# Refining a minibinder against TsaE

A tyrosine sits on a strand of the tRNA threonylcarbamoyladenosine biosynthesis protein TsaE from Acidobacteriota, among aliphatic side chains with charged ones nearby. A helical, 68-residue minibinder is designed to cover it, and here we follow what mutations do to that design. Every structure and outcome is computed from models of the interface, and none is measured.

Target sequence: MHLRMHLGNLATENNCLTMEKEFLCPSPEETAELASKFGKFLSAGDVVLFTGDLGAGKTLFVKGIARALGVSEEDVSSPSFSLVNRYSTDNLDLFHIDLWRLSPNADFDLEIGLGEILEAENAVVLIEWAERLGLYPVSGRVFYIQIKGEGNDPRQIRIISHREEGAQILKEIVE

Starting binder: MPTEEQVERILEKVAEGKGVTVEELRERVEEIDKDEGARDGLEDFVMIEAIEEDNVELADEVYRRIKR

The two are predicted to dock like this:
């Protein structure tokens, strides 16, 4: 059993368990490939919270995850109007949620049934515009992904785990 | 190293999200700590704010202050 109470990758001696990895992706293809490598480590109960400006590549990253989980990338589109898209595989459901059109004050249980989605037994949940969640509770193994960059510029991608169960995965992604 | 100003800024955003003052938030921290859902939501909110500040150490410092 790995001891995670000591220092993650953060430069503090406190009980910090946060670990982060930073990646530079010069092209959309490299962004999707990173996403696919990350996605292979996801399992039921995992939630991925995306932040980043419009056009940064959040949906492209989602497509790479979907590919790793057995969903055709061509079937994945931004759920900006539907708010929630669900994709079923033999092993799990993939929920792709985009909160762009909802305010932070929205009743997510009423608007999209978010509580039921997060409690689904065999689901991986991907949430774009996660800053719109505000204080809405998300339990389980949570990863945070920030994507920065625009146009044809490289993308700076940070993958962060705060909770102990995810930290080991971050150590393995580079391999 | 997180500064007091950075930590206080995140605390103010949490208090605003809950509709209270920072002082009221500190008085209610024991309630929040007992409610697993409220803690999870608070932790995720604080982490997202720390990421936006480009200093994930802020999250751990805010967590420590909330847990007192």
């Amino acid at each position: 059993m790995h001891l995670r109470m000591h220092l993650g990758n953060l430069a503090t001696e406190n009980n910090c368990l946060t670990m982060e990895k930073e990646f530079l992706c010069p092209s959309p293809e490299e962004t999707a490939e990173l996403a696919s490598k990350f996605g292979k480590f996801l399992s039921a109960g995992d939630v991925v919270l995306f932040t980043g400006d419009l056009g940064a590549g959040k949906t492209l990253f989602v497509k790479g995850i979907a590919r790793a989980l057995g969903v055709s990338e061509e079937d994945v589109s931004s759920p900006s109007f539907s708010l929630v898209n669900r994709y079923s595989t033999d092993n799990l459901d993939l929920f792709h949620i985009d909160l762009w059109r909802l305010s932070p004050n929205a009743d997510f249980d009423l608007e999209i049934g978010l509580g039921e989605i997060l409690e689904a037994e065999n689901a991986v949940v991907l949430i774009e515009w996660a800053e719109r969640l505000g204080l809405y509770p998300v339990s389980g193994r949570v990863f945070y992904i920030q994507i920065k960059g625009e146009g044809n510029d490289p993308r700076q991608i940070r993958i962060i785990s705060h909770r102990e169960e995810g930290a080991q995965i971050l150590k393995e992604i580079v391999e | 190293m997180p500064t007091e100003e950075q930590v206080e800024r995140i605390l103010e955003k949490v208090a605003e999200g809950k509709g209270v003052t920072v002082e009221e938030l500190r008085e209610r921290v024991e309630e929040i700590d007992k409610d697993e859902g409220a803690r999870d939501g608070l932790e995720d909110f604080v982490m997202i704010e720390a990421i936006e500040e480009d200093n994930v150490e802020l999250a751990d410092e805010v967590y420590r202050r909330i847990k007192r």

The tyrosine is the target's Tyr144. At the outset, binder helix 3 surrounds it with Asp44, Met47, Ile48 and Ile51, while helices 1 and 4 reach the edges of the site. Each trial mutates the best design so far, called the incumbent, and is compared with it.

## 1. Position 64

With valine in place of the binder's Arg64, the design scores far below the incumbent. The arginine, on helix 4, rests against the target's Asn14, whereas the variant cannot be placed reliably. A short, β-branched side chain may both lack the reach and suit the helix poorly. Arg64 stays.

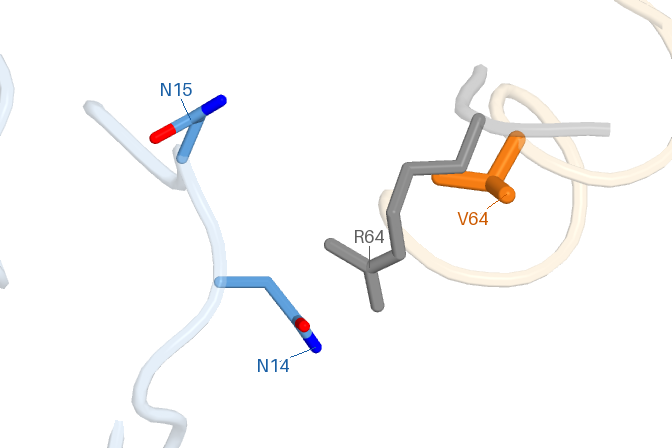
Valine in place of Arg64, laid onto the earlier pose near Asn14 and Asn15, with the old side chain gray, the new one orange and target residues blue. In every panel, a dashed line is a polar contact in that particular model; the text follows the consensus of the predictions, so the two can differ.

## 2. Positions 17, 47 and 63

Tryptophan in place of Gly17, phenylalanine in place of Met47 and glutamine in place of Tyr63 are together strongly disfavored by the calculation. No dependable binding mode emerges. Gly17 had grazed the target's Leu135, Met47 had lain against its Thr18, Tyr144 and His162, and Tyr63 had no lasting partner. Either new ring might crowd the interface, but the trial cannot single one out.

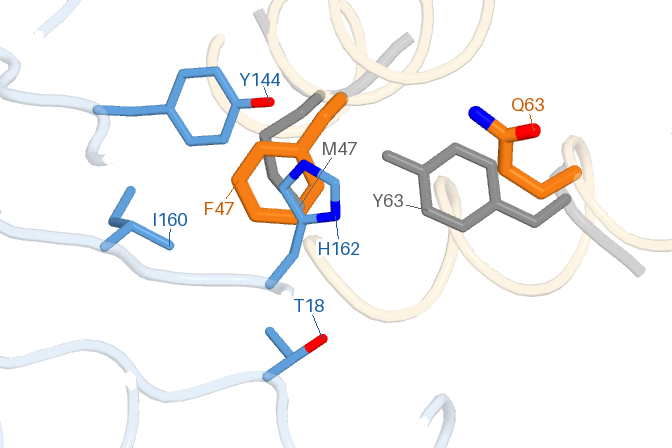
Phenylalanine in place of Met47 and glutamine in place of Tyr63, with the target's Thr18, Tyr144, Ile160 and His162.

## 3. Position 41

Alanine in place of Gly41 leaves predicted affinity essentially unchanged. The glycine, on helix 3, skims the target loop from Gly134 to Pro137, and the added methyl group settles against Leu135 and Pro137. There is evidently room for it, but extra contact need not mean a better design. The incumbent stands.

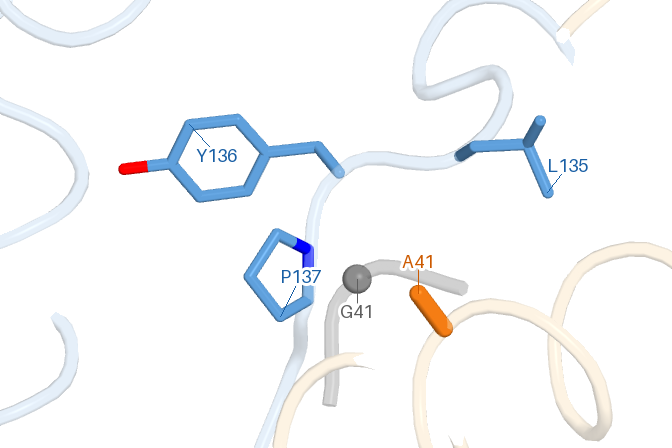
Alanine in place of Gly41, beside the target's Leu135, Tyr136 and Pro137.

## 4. Positions 18, 56 and 64

The modelled interaction gets much weaker with methionine in place of Lys18, glutamate in place of Val56 and threonine in place of Arg64. The original residues met the target at Leu135, at Thr18 and Ile160, and at Asn14, respectively; the variant's position is uncertain. A charge against Ile160 could be costly, though losing Arg64, as in trial 1, might be enough.

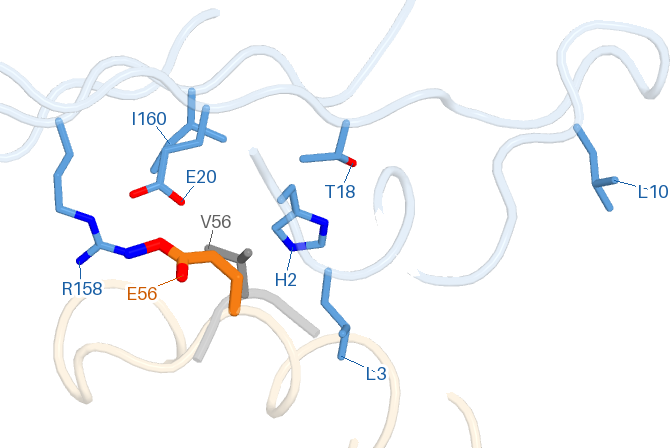
Glutamate in place of Val56, with target residues including Thr18, Glu20, Arg158 and Ile160.

## 5. Position 18

Proline in place of Lys18 scores below the incumbent. The lysine, on helix 1, leans on the target's Leu135, and with proline the complex is no longer modelled convincingly. Proline has no backbone NH and restricts the chain's geometry, so a distorted helix may matter more than the lost contact.

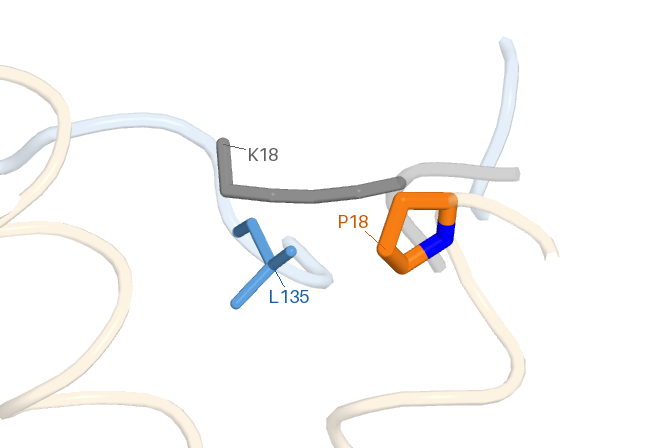
Proline in place of Lys18, near the target's Leu135.

## 6. Positions 17, 42 and 64

Given phenylalanine in place of Gly17, methionine in place of Leu42 and serine in place of Arg64, predicted affinity is far lower. Gly17 and Leu42 had only brushed the target's Leu135, and Arg64 had touched Asn14. The variant finds no trustworthy placement. Bulk at 17 and the loss of Arg64 both recur from earlier setbacks, and their effects cannot be separated here.

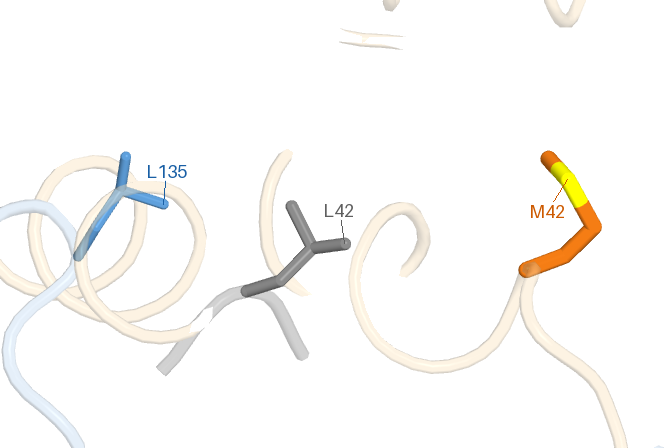
Methionine in place of Leu42, laid onto the earlier pose near the target's Leu135.

## 7. Positions 40, 44 and 54

Asparagine in place of Asp40, glutamate in place of Asp44 and asparagine in place of Asp54 put the design far below the incumbent. Before, Asp40 lay against the target's Ser139, Asp44 bonded to Tyr144 and Arg163, and Asp54 formed a salt bridge with Arg158. Afterwards, no clear arrangement is predicted. Neutralizing 54 forfeits its ion pair, and glutamate may be too long at 44, but neither idea is tested alone.

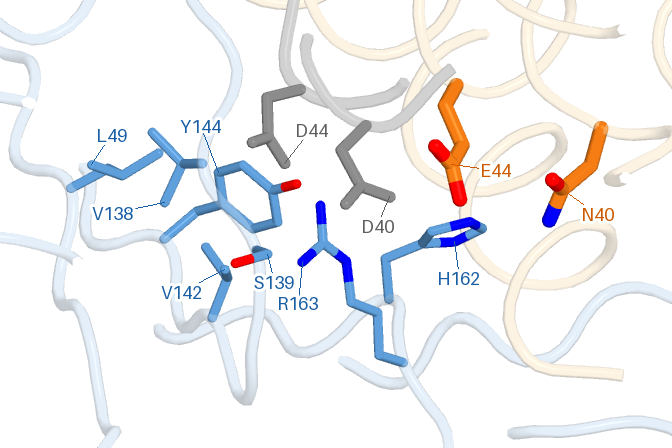
Glutamate in place of Asp44 and asparagine in place of Asp40, laid onto the earlier pose near the target's Ser139, Tyr144 and Arg163.

## 8. Position 44

Asparagine in place of Asp44 is favored by the calculation. The aspartate packed against the target's Leu49 and Tyr144, hydrogen-bonded to that tyrosine and formed a salt bridge with Arg163. Asparagine keeps the hydrogen bond, gives up the rest and adds a hydrogen bond to the backbone of Val138. Elsewhere, the binder's Val56 picks up the target's His6.

An amide can donate a hydrogen bond to a backbone carbonyl, which a carboxylate cannot, and it costs less to bury. Together, these properties probably outweigh the salt bridge. This variant becomes the incumbent.

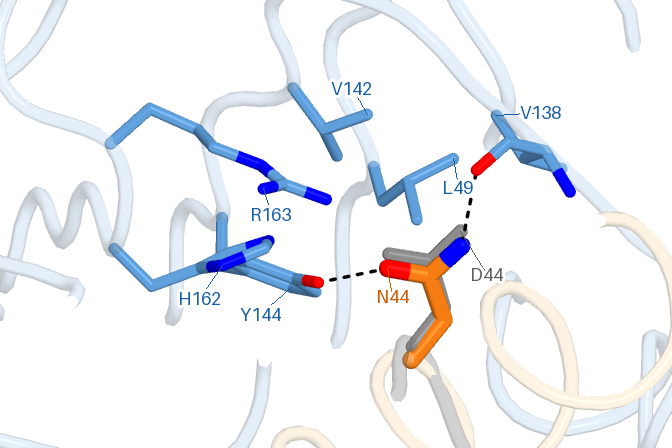
Asparagine in place of Asp44, with target residues including Leu49, Val138, Tyr144 and Arg163.

## 9. Positions 41, 52 and 67

Predicted affinity is higher with alanine in place of Gly41, leucine in place of Glu52 and arginine in place of Lys67. Ala41 again meets the target's Leu135 and Pro137, while position 67 makes no stable contact either way. Glu52 sat close to the target's Glu131, which the uncharged leucine just grazes. The binder also gains a hydrogen bond from Asp54 to Gln146 and packing of Val56 on Glu20.

Since alanine alone made little difference earlier, relief of charge repulsion is a plausible, though unisolated, cause. All three mutations are carried forward.

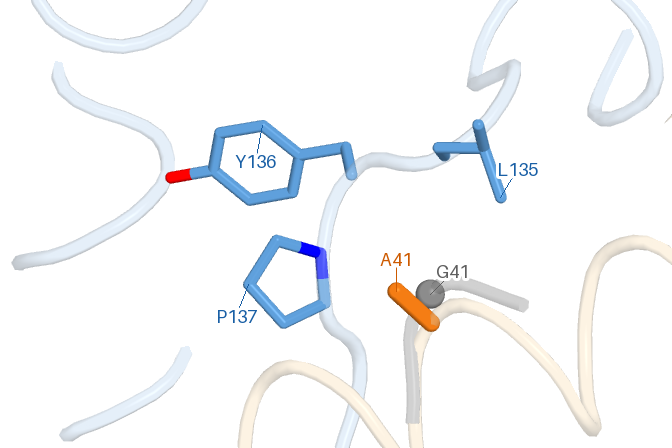
Alanine in place of Gly41, with the target's Leu135, Tyr136 and Pro137.

## 10. Position 47

With isoleucine in place of Met47, the design scores about level with the incumbent. Methionine spans the target's Thr18, Tyr144, Ile160 and His162; the shorter isoleucine retains only Tyr144 and His162, while the binder's Asp40 gains a hydrogen bond to Ser139. Either aliphatic shape seems adequate, and Met47 remains for now.

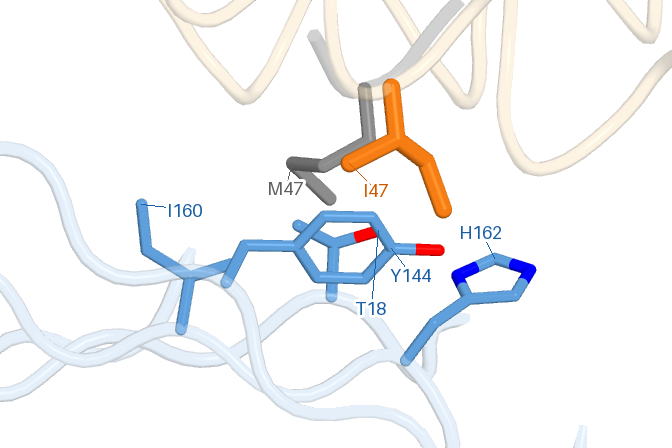
Isoleucine in place of Met47, with the target's Thr18, Tyr144, Ile160 and His162.

## 11. Position 23

The calculation is largely indifferent to aspartate in place of Glu23. Neither residue, on helix 2, holds a contact with the target, and the charge is conserved. The mutation is not kept.

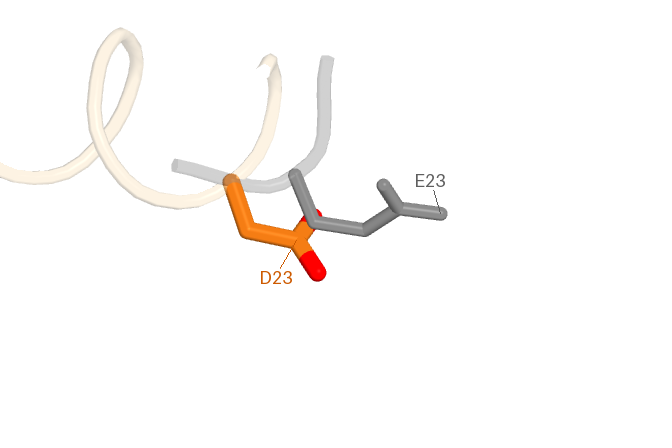
Aspartate in place of Glu23, with no target residue close enough to be drawn.

## 12. Positions 43, 47 and 63

Leucine in place of Glu43, isoleucine in place of Met47 and phenylalanine in place of Tyr63 make the modelled interaction stronger. The binder shifts on the target. Position 43 trades a salt bridge with Arg163 for light contact with Leu17 and His162, and Ile47 sits on Thr18 and Tyr144. Where Tyr63 had no regular partner, Phe63 packs against the target's Leu7 and Leu17. The binder's Asp60 now lies against Cys16 and Leu17 and hydrogen-bonds to the latter's backbone, while Val56 leaves Glu20.

Isoleucine alone changed little, so the gain may come from the less polar residues at 43 and 63 suiting the hydrophobic surface around Leu17. All three enter the incumbent.

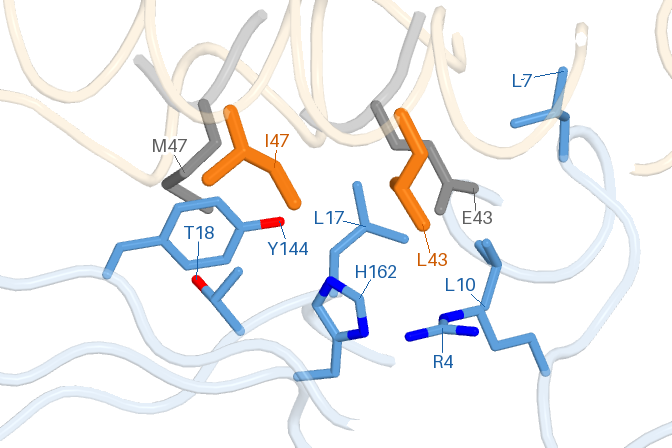
Isoleucine in place of Met47 and leucine in place of Glu43, with target residues including Leu17, Thr18, Tyr144 and His162.

## 13. Positions 41, 45 and 51

The calculation heavily disfavors leucine in place of Ala41, tyrosine in place of Phe45 and arginine in place of Ile51. Ala41 and Phe45 had fitted against the target loop around Leu135, and Ile51 had covered Tyr144, Gln146 and Ile160, its backbone hydrogen-bonding to Gln146. The variant has no reliable docking. Crowding at the loop or a charge in the hydrophobic center could each be responsible.

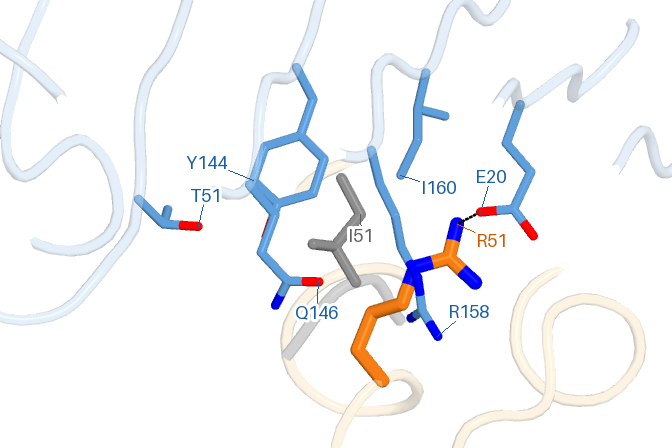
Arginine in place of Ile51, with target residues including Tyr144, Gln146, Arg158 and Ile160.

## 14. Positions 29, 30 and 66

Combining methionine in place of Val29, aspartate in place of Glu30 and leucine in place of Ile66 gives a design that scores above the incumbent. These positions, on helices 2 and 4, have no persistent target contact before or after, so contacts do not explain the gain. An effect on the binder's own fold is possible. All three are adopted.

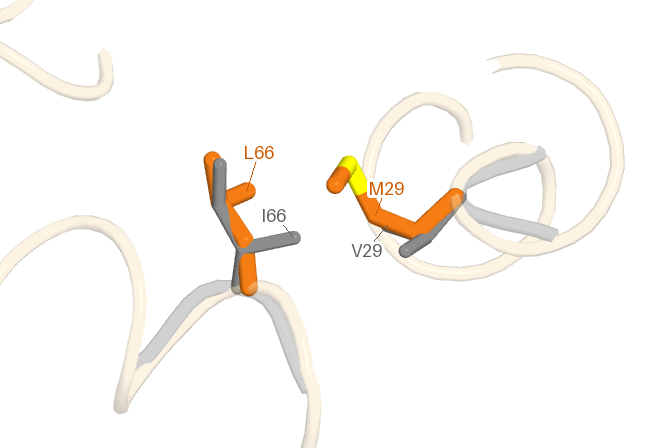
Methionine in place of Val29 and leucine in place of Ile66, with no target residue close enough to be drawn.

## 15. Position 18

Alanine in place of Lys18 makes no appreciable difference to predicted affinity. In this incumbent, lysine only brushes the target's Leu135, as does alanine. The long side chain appears dispensable here, consistent with proline's earlier cost arising in the backbone. Lys18 is retained.

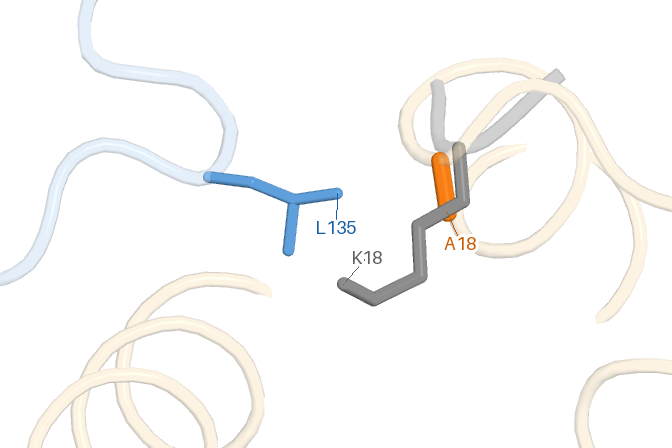
Alanine in place of Lys18, near the target's Leu135.

## What this target wants from a binder

The best design comes from trial 14. It scores far above the start, and its interface is predicted with confidence.

Final binder: MPTEEQVERILEKVAEGKGVTVEELRERMDEIDKDEGARDALLNFVIIEAILEDNVELADEVFRRLRR

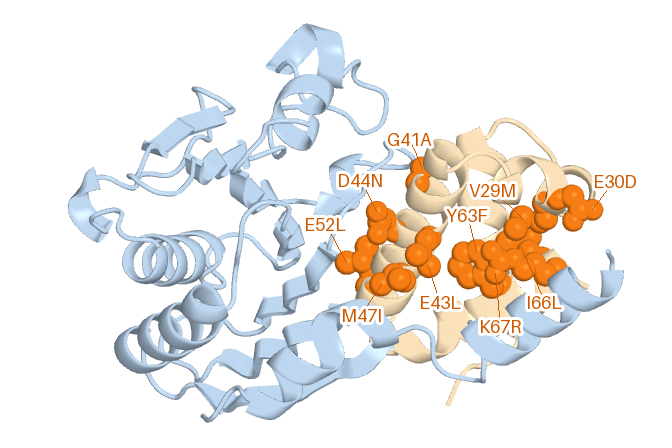
The whole final complex, with the target pale blue, the binder pale orange and side chains that differ from the start as orange spheres.

The predictions favor a hydrophobic face on binder helix 3, with Ile47, Ile48 and Ile51 around the target's Tyr144; methionine also serves at 47. Beside them, the best-isolated preference is for asparagine over aspartate at 44, bonding to Tyr144 and the Val138 backbone. A small residue at 41 and phenylalanine at 45 fit the target's Leu135 loop.

At the edges, the favored design sets Asp54 against the target's Gln146, Lys148 and Arg158, and Asp60 against the Leu17 backbone. It also has nonpolar contacts from Leu43 to His162, Leu52 to Thr51, Val56 to Ile160 and Phe63 to Leu17, although these positions were never varied alone.

The calculations argue against proline at binder position 18 and valine at 64. More tentatively, because the evidence comes from combined mutations, they discourage other short residues at 64, bulk at 17 or 41, charges at 51 or 56, and an acid at 52 facing the target's Glu131.